Side-chain replacements in a minibinder against a bacterial sterol-binding protein

The starting design was a 69-residue minibinder whose two helices, joined by a short loop, lay against a helical stretch of a bacterial sterol-binding protein and the segment following it.

Target sequence: MLGAFEPGGEKAQKGNGGDGLTVKTVFDRLPEAFQADRAAGVDVVFQFHISGPDGGSWYATVKEGSCSVTRGTHESPTSTIKMADADFVKLIKGELNAMKAFTTGKLMVEGDLMKSQLVEKLFKF

Starting binder sequence: VKKKLSKKEREKRFKRAFKIAQKELKRVLRDEEGYSDEEIEKYVEENYDQFRKNMRRYFEGRVEKLEKQ

The two are predicted to dock like this:
Amino acid sequence: MLGAFEPGGEKAQKGNGGDGLTVKTVFDRLPEAFQADRAAGVDVVFQFHISGPDGGSWYATVKEGSCSVTRGTHESPTSTIKMADADFVKLIKGELNAMKAFTTGKLMVEGDLMKSQLVEKLFKF
Amino acid sequence: VKKKLSKKEREKRFKRAFKIAQKELKRVLRDEEGYSDEEIEKYVEENYDQFRKNMRRYFEGRVEKLEKQ
Repeated sequence: MLGAFEPGGEKAQKGNGGDGLTVKTVFDRLPEAFQADRAAGVDVVFQFHISGPDGGSWYATVKEGSCSVTRGTHESPTSTIKMADADFVKLIKGELNAMKAFTTGKLMVEGDLMKSQLVEKLFKF
Repeated sequence: VKKKLSKKEREKRFKRAFKIAQKELKRVLRDEEGYSDEEIEKYVEENYDQFRKNMRRYFEGRVEKLEKQ
């Protein structure tokens, strides 16, 4: 449960949107956003490759009603999602729509697109 | 046992996948972004080539991965 992601929670604001949200803090808090009650029977690995100076690679493993996040690259992810660091932060903040990001090439998906749709169901920000 | 789809079958499957993706884009624009029908038509037209290219890249990558199994 990440207060920076919740629509009903207050997001920290420093003038014009300096809220301290970074790519790393999103992934540090991703397990807290996980909704185990929606993960019955789910066994997937979501690989994220975030480009840019504040980017990096993480993967989220969802198995047996649990979620863990690891820095690095998984050998065989179910789906791979690629974005620039600034665009990823905008996506998490609700400032960039995922389908519009895909349309314009700001969000790229490899692997199983159907499984990648589970991200929206499994994580409440 | 053949593991590869014919070029014609791949194109047929791509066209179906692309239609589905276009429908989803339009639904998102209307239901989630509040676009009018005119705004949807303009957005889809302005982004058609990029969207099709992105869908082609995704689709071809998906087929390649499945054929390696």

All structures and effects described here were computed, and none was measured experimentally.

On the binder's first helix, Glu24, Leu25 and Val28 rested against target Met99, and Glu32 hydrogen-bonded to target Asn97. Binder Leu29, Glu33, Tyr35 and Tyr43 surrounded target Lys100. The second helix ran past target Phe102, Thr103 and Thr104 and reached as far as target Leu113. Each variant was made from the baseline, the best design up to that point, and its replacements were kept only if it ranked higher.

1. Following Asn54→Gly, predicted binding to the target was greatly reduced. On the second helix, Asn54 had hydrogen-bonded to the backbone of target Phe102 and Thr103 and packed against Phe102, whereas glycine only grazed that residue. Glycine has no side chain to make such bonds and also favors helices poorly, so both effects may have contributed.

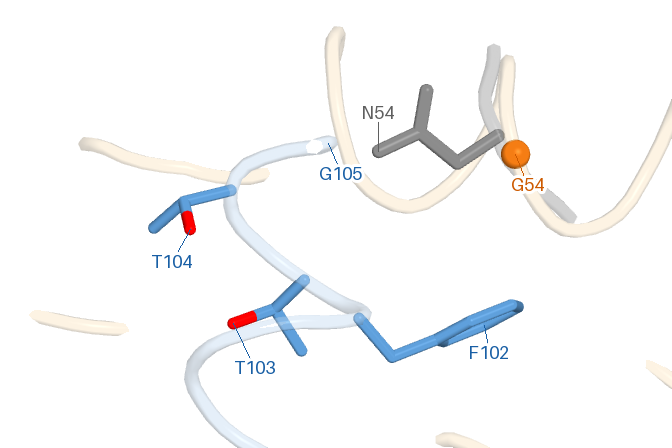
Asn54→Gly beside target Phe102, Thr103 and Thr104, with the old side chain in gray, the new residue in orange and target residues in blue. Each close-up shows one of several predicted models, with close polar atoms joined by dashes; the description keeps to bonds found in a majority of the models.

2. Val1→Met with Arg62→Lys was likely an improvement, and this variant became the baseline. Position 1 made no steady contact in either form, and Lys62 only brushed target Gly111, against which arginine had packed. Elsewhere, binder Glu24 gained packing on target Met114 and a hydrogen bond to Gln117, although binder Glu32 approached the like-charged target Glu120 and binder Arg57 lost its salt bridge to target Glu110. The benefit may have been indirect and could not be assigned to either replacement.

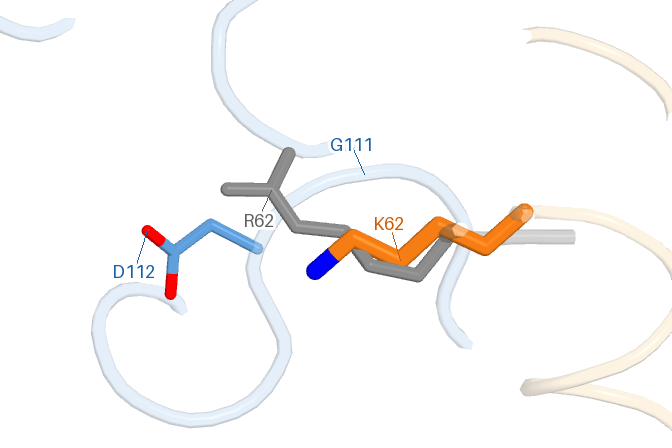
Arg62→Lys near target Gly111 and Asp112.

3. The variant carrying Glu24→Thr and Tyr58→Leu was predicted to bind more weakly than the baseline. Thr24 lay against target Met99, without glutamate's contacts to Met114 and Gln117. Leu58 still packed on target Phe102, Val109 and Leu113, but could not reproduce tyrosine's hydrogen bonds to the backbone of Gly111 and Leu113. Either loss of polar contact could have been responsible.

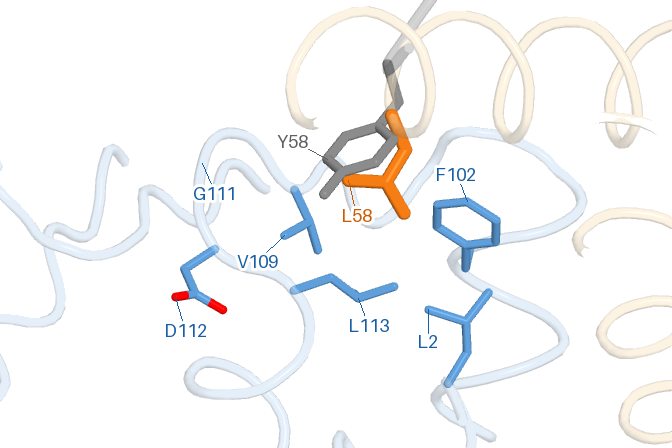
Tyr58→Leu among target Phe102, Val109, Gly111 and Leu113.

4. After Tyr35→Trp and Asn54→Thr, computed binding fell sharply. The variant could not be placed reliably on the target, so its contacts were unknown. The original residues had supplied hydrogen bonds, Tyr35 from the loop to target Lys100 and Asn54 to the target backbone. Tryptophan lacks the hydroxyl and threonine has a shorter reach, but their effects were not separated.

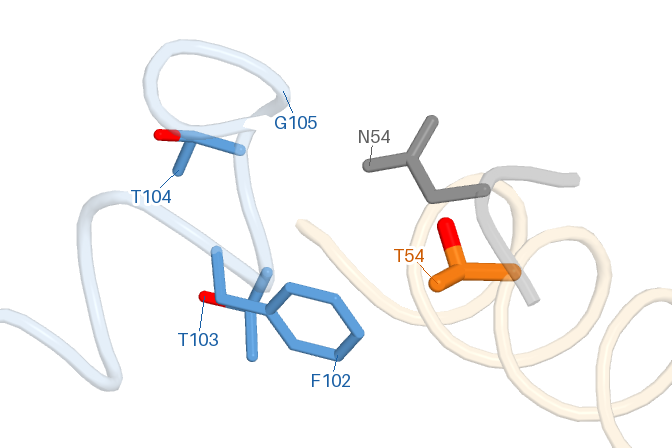
Asn54→Thr beside target Phe102, Thr103 and Thr104.

5. Tyr58→Gln was likely a major setback. Glutamine kept a hydrogen bond to the backbone of target Gly111 and packing on Leu113, but lost the second backbone bond and the packing on Phe102 and Val109. Binder Glu24 also let go of target Met114 and Gln117. Together with the leucine variant, this suggested that the site suited a residue offering both a broad nonpolar surface and a polar tip.

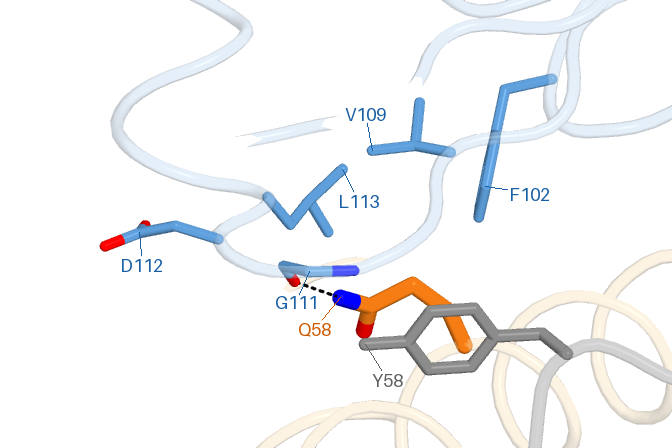
Tyr58→Gln among target Phe102, Val109, Gly111 and Leu113.

6. With Phe51→Tyr and Met55→Asp, predicted binding was far weaker than that of the baseline. No dependable bound arrangement emerged. Phe51 had packed against target Met99, Phe102 and Thr103, and Met55 against Phe102. Bringing a hydroxyl and a charge to this largely nonpolar patch was plausibly costly, since both groups give up water on burial.

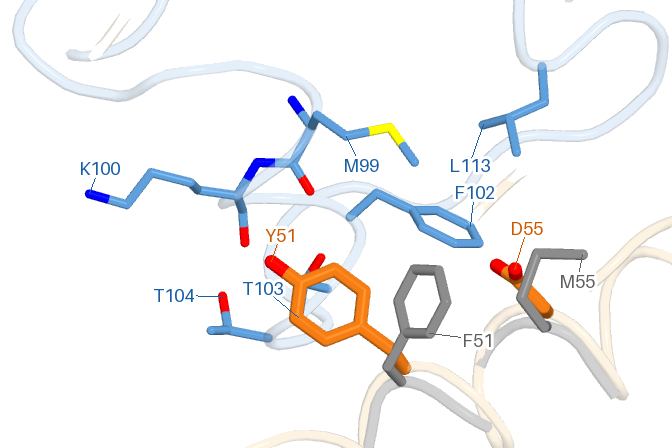
Phe51→Tyr and Met55→Asp, superimposed on the baseline pose, near target Met99, Phe102 and Thr103.

7. Following Glu32→Ala, modelled binding was reduced. Alanine removed the like-charge approach to target Glu120, but it also gave up the hydrogen bond to target Asn97, which it scarcely reached. The bond appeared to be worth more than relief from the repulsion.

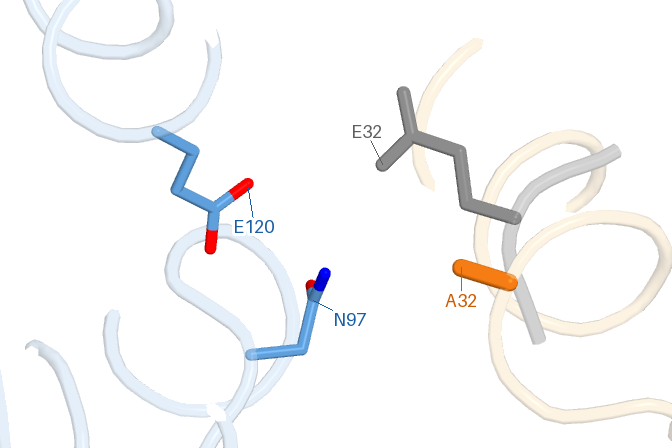
Glu32→Ala near target Asn97 and Glu120.

8. Leu25→Phe was predicted to be a severe setback. Leucine had packed from the first helix onto target Met99, while the variant had no trustworthy placement. The larger, rigid ring may not have fitted between the helix and the target, although no contacts were available to confirm this.

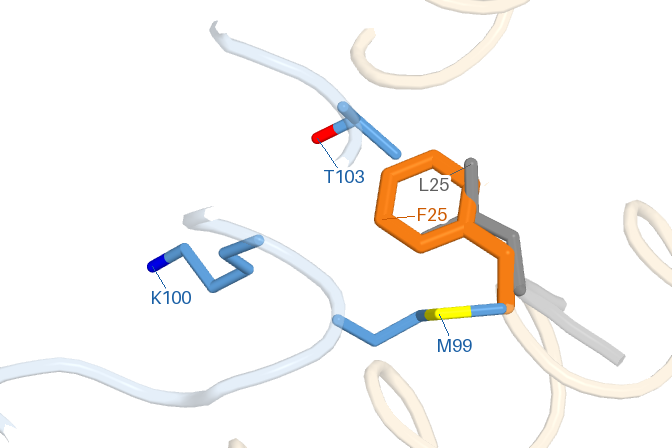
Leu25→Phe beside target Met99, Lys100 and Thr103.

9. The Phe51→Ile variant was expected to bind much more weakly than the baseline. Of phenylalanine's three partners on the target, isoleucine retained Thr103 and lost Met99 and Phe102. Binder Glu33 also lost its salt bridge to target Lys100. Hydrophobicity alone was evidently insufficient, and the reach of the flat ring probably mattered.

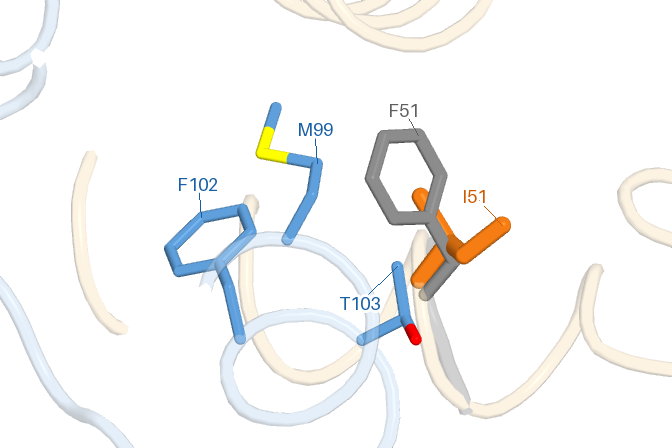
Phe51→Ile facing target Met99, Phe102 and Thr103.

10. After Leu29→Phe, predicted binding was greatly reduced. The ring kept leucine's packing on target Lys100 and added Met99, but binder Glu33 lost both its packing and its salt bridge with Lys100. The extra bulk may have disturbed the arrangement around the lysine, at a cost greater than the added contact repaid.

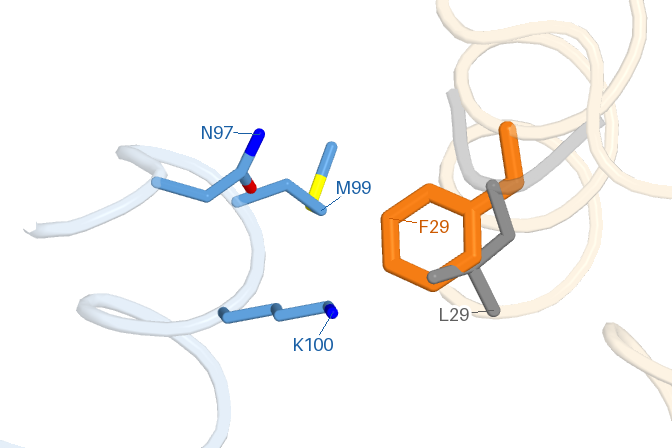
Leu29→Phe beside target Asn97, Met99 and Lys100.

11. Met55→Trp was likely a large setback. Tryptophan packed on target Phe102, as methionine had, and also reached Leu113. Across the interface, however, binder Glu24 moved from target Met114 and Gln117 to Met99. This suggested that the bulky ring shifted the binder where flexible methionine had fitted readily.

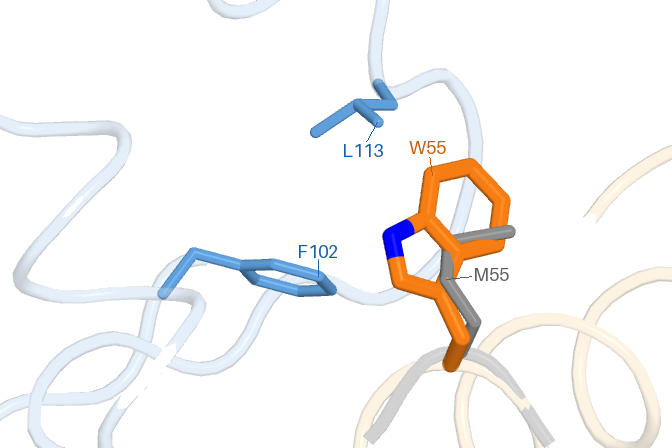
Met55→Trp beside target Phe102 and Leu113.

12. For Gln50→Glu with Asn54→Ala, computed binding was weaker than that of the baseline. Glu50 made only glancing contact with target Thr103 and Thr104, whereas glutamine had packed on Thr104. Ala54 packed on target Phe102 without asparagine's hydrogen bonds, although the backbone of binder Phe51 gained one to target Thr103. The decline was smaller than with glycine, perhaps because alanine preserved packing and helicity, but the second replacement clouded the comparison.

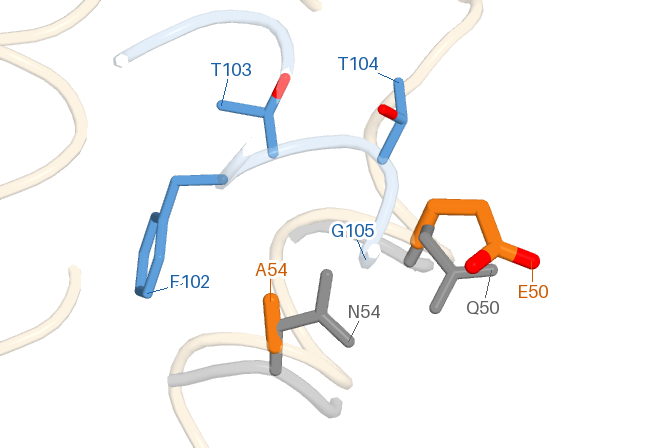
Gln50→Glu and Asn54→Ala near target Phe102, Thr103 and Thr104.

13. Following Tyr43→Trp and Asn54→Gly, predicted binding dropped steeply. The position of the binder was too uncertain for contacts to be read. Tyr43 had packed on target Lys100, but because glycine at position 54 had already been damaging alone, little could be concluded about the tryptophan.

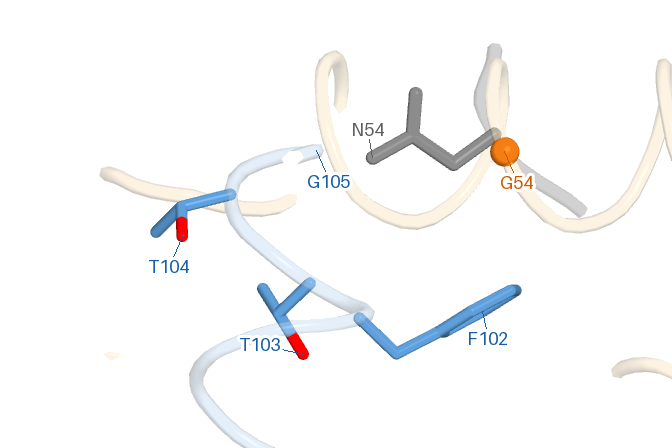
Asn54→Gly, overlaid on the baseline pose, beside target Phe102, Thr103 and Thr104.

14. Ala21→Ser with Glu24→Ala was likely a substantial setback. Position 21 on the first helix touched the target only lightly in either form. Ala24 merely grazed target Met99, losing glutamate's packing on Met114 and hydrogen bond to Gln117, and binder Tyr58 lost contact with target Phe102. Shortening residue 24 was a plausible cause, though the serine could have contributed.

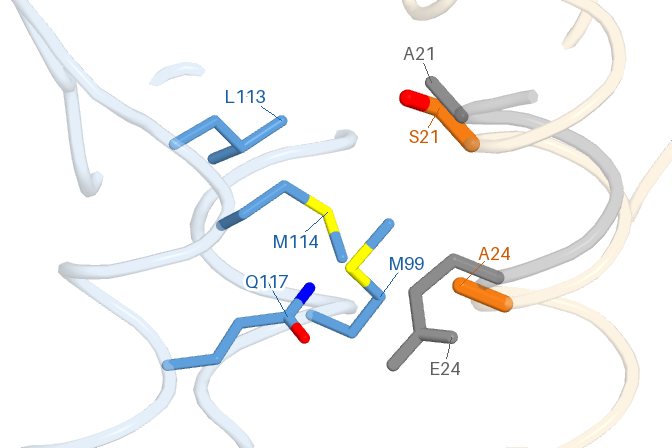
Ala21→Ser and Glu24→Ala near target Met99, Leu113, Met114 and Gln117.

15. The Asn47→Leu variant was predicted to bind far more weakly than the baseline. It yielded no credible docked structure. Asparagine, on the second helix, had simply packed against target Thr103, and that modest contact did not explain so large an effect.

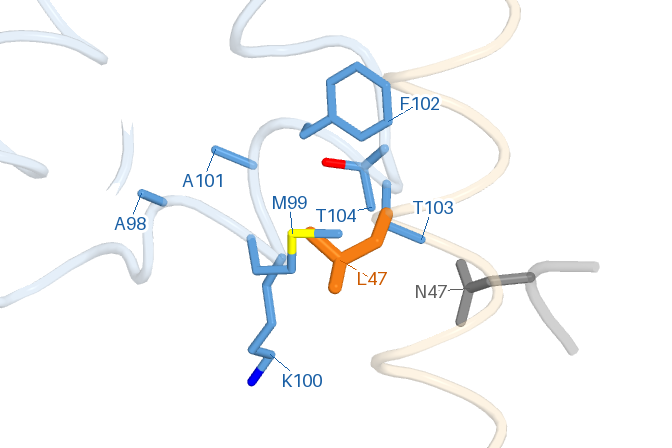
Asn47→Leu, superimposed on the baseline pose, near target Lys100, Thr103 and Thr104.

16. After Asn54→Gly was made alone in the current baseline, modelled binding was again greatly reduced. The hydrogen bonds to the backbone of target Phe102 and Thr103 disappeared, as did those from binder Glu24 to target Gln117 and binder Glu32 to target Asn97. Agreement between two backgrounds supported a role for asparagine in holding the binder in register.

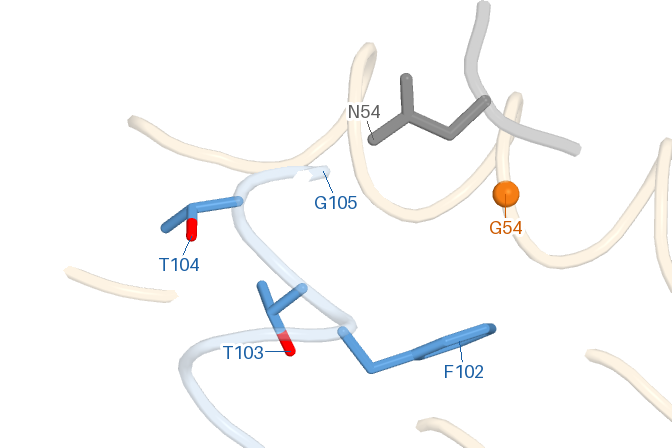
Asn54→Gly beside target Phe102, Thr103, Thr104 and Gly105.

17. Gln22→Thr with Glu64→Ala was likely neutral, and the baseline was retained. Neither position, one on each helix, made steady contact with the target before or after replacement, which was consistent with their tolerance of change.

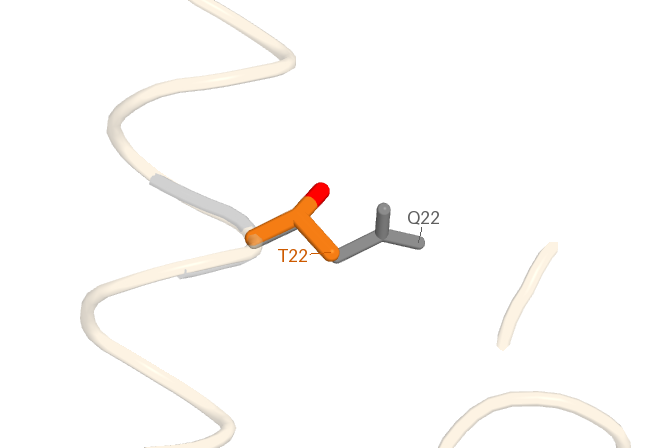
Gln22→Thr, with no target residue near enough to be drawn.

18. With Tyr35→Pro, expected binding was far weaker than that of the baseline. No reliable complex was obtained. Proline could not supply tyrosine's hydrogen bond to target Lys100, and its constrained backbone may also have distorted the loop joining the helices.

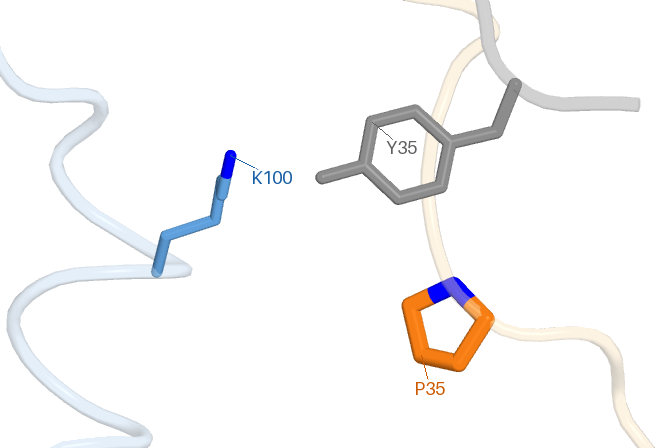
Tyr35→Pro, overlaid on the baseline pose, near target Lys100.

19. Following Phe59→Val, predicted binding was enhanced, and the replacement was kept. Neither side chain at this second-helix position made steady contact with the target, so direct contacts did not account for the gain. The smaller residue may have altered how the binder's helices settled together.

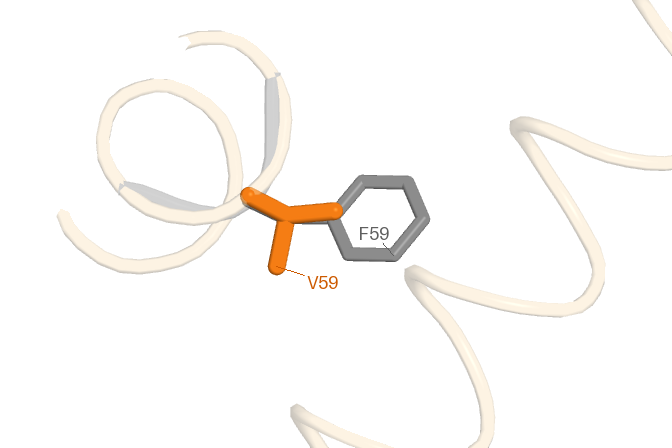
Phe59→Val, with no target residue within drawing distance.

The best design overall carried Val1→Met, Arg62→Lys and Phe59→Val. It was predicted to bind far better than the starting design, with a confidently modelled interface in which binder Glu32 also formed a salt bridge with target Lys121.

Final binder sequence: MKKKLSKKEREKRFKRAFKIAQKELKRVLRDEEGYSDEEIEKYVEENYDQFRKNMRRYVEGKVEKLEKQ

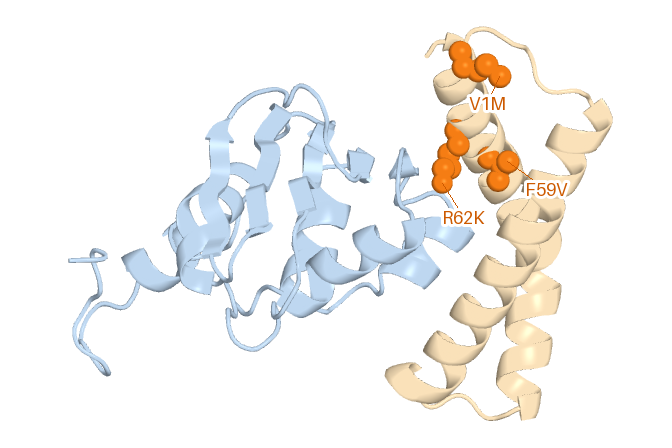
The whole final complex, with the target in pale blue, the binder in pale orange and side chains differing from the start as orange spheres.

The predictions favored a closely fitted nonpolar contact with target Met99 and Phe102, made by phenylalanine at binder position 51, leucine at 25 and methionine at 55. Beside it, they favored side chains able to hydrogen-bond to the target backbone: asparagine at 54 for Phe102 and Thr103, and tyrosine at 58 for Gly111 and Leu113, its ring adding packing. Target Lys100 was best served by binder Leu29, Glu33 and Tyr35, with Tyr43 alongside. Glutamate at 32 and asparagine at 47 were also preferred, as was glutamate at 24, though it was never replaced alone.

The predictions disfavored aromatic bulk at binder positions 25, 29 and 55, a smaller side chain at 51, proline at 35, and loss of the hydrogen bonds at 32, 54 and 58. The replacements that accompanied gains all lay at the margin of the interface or away from it, so the favored course was to preserve the central contacts and vary the residues around them.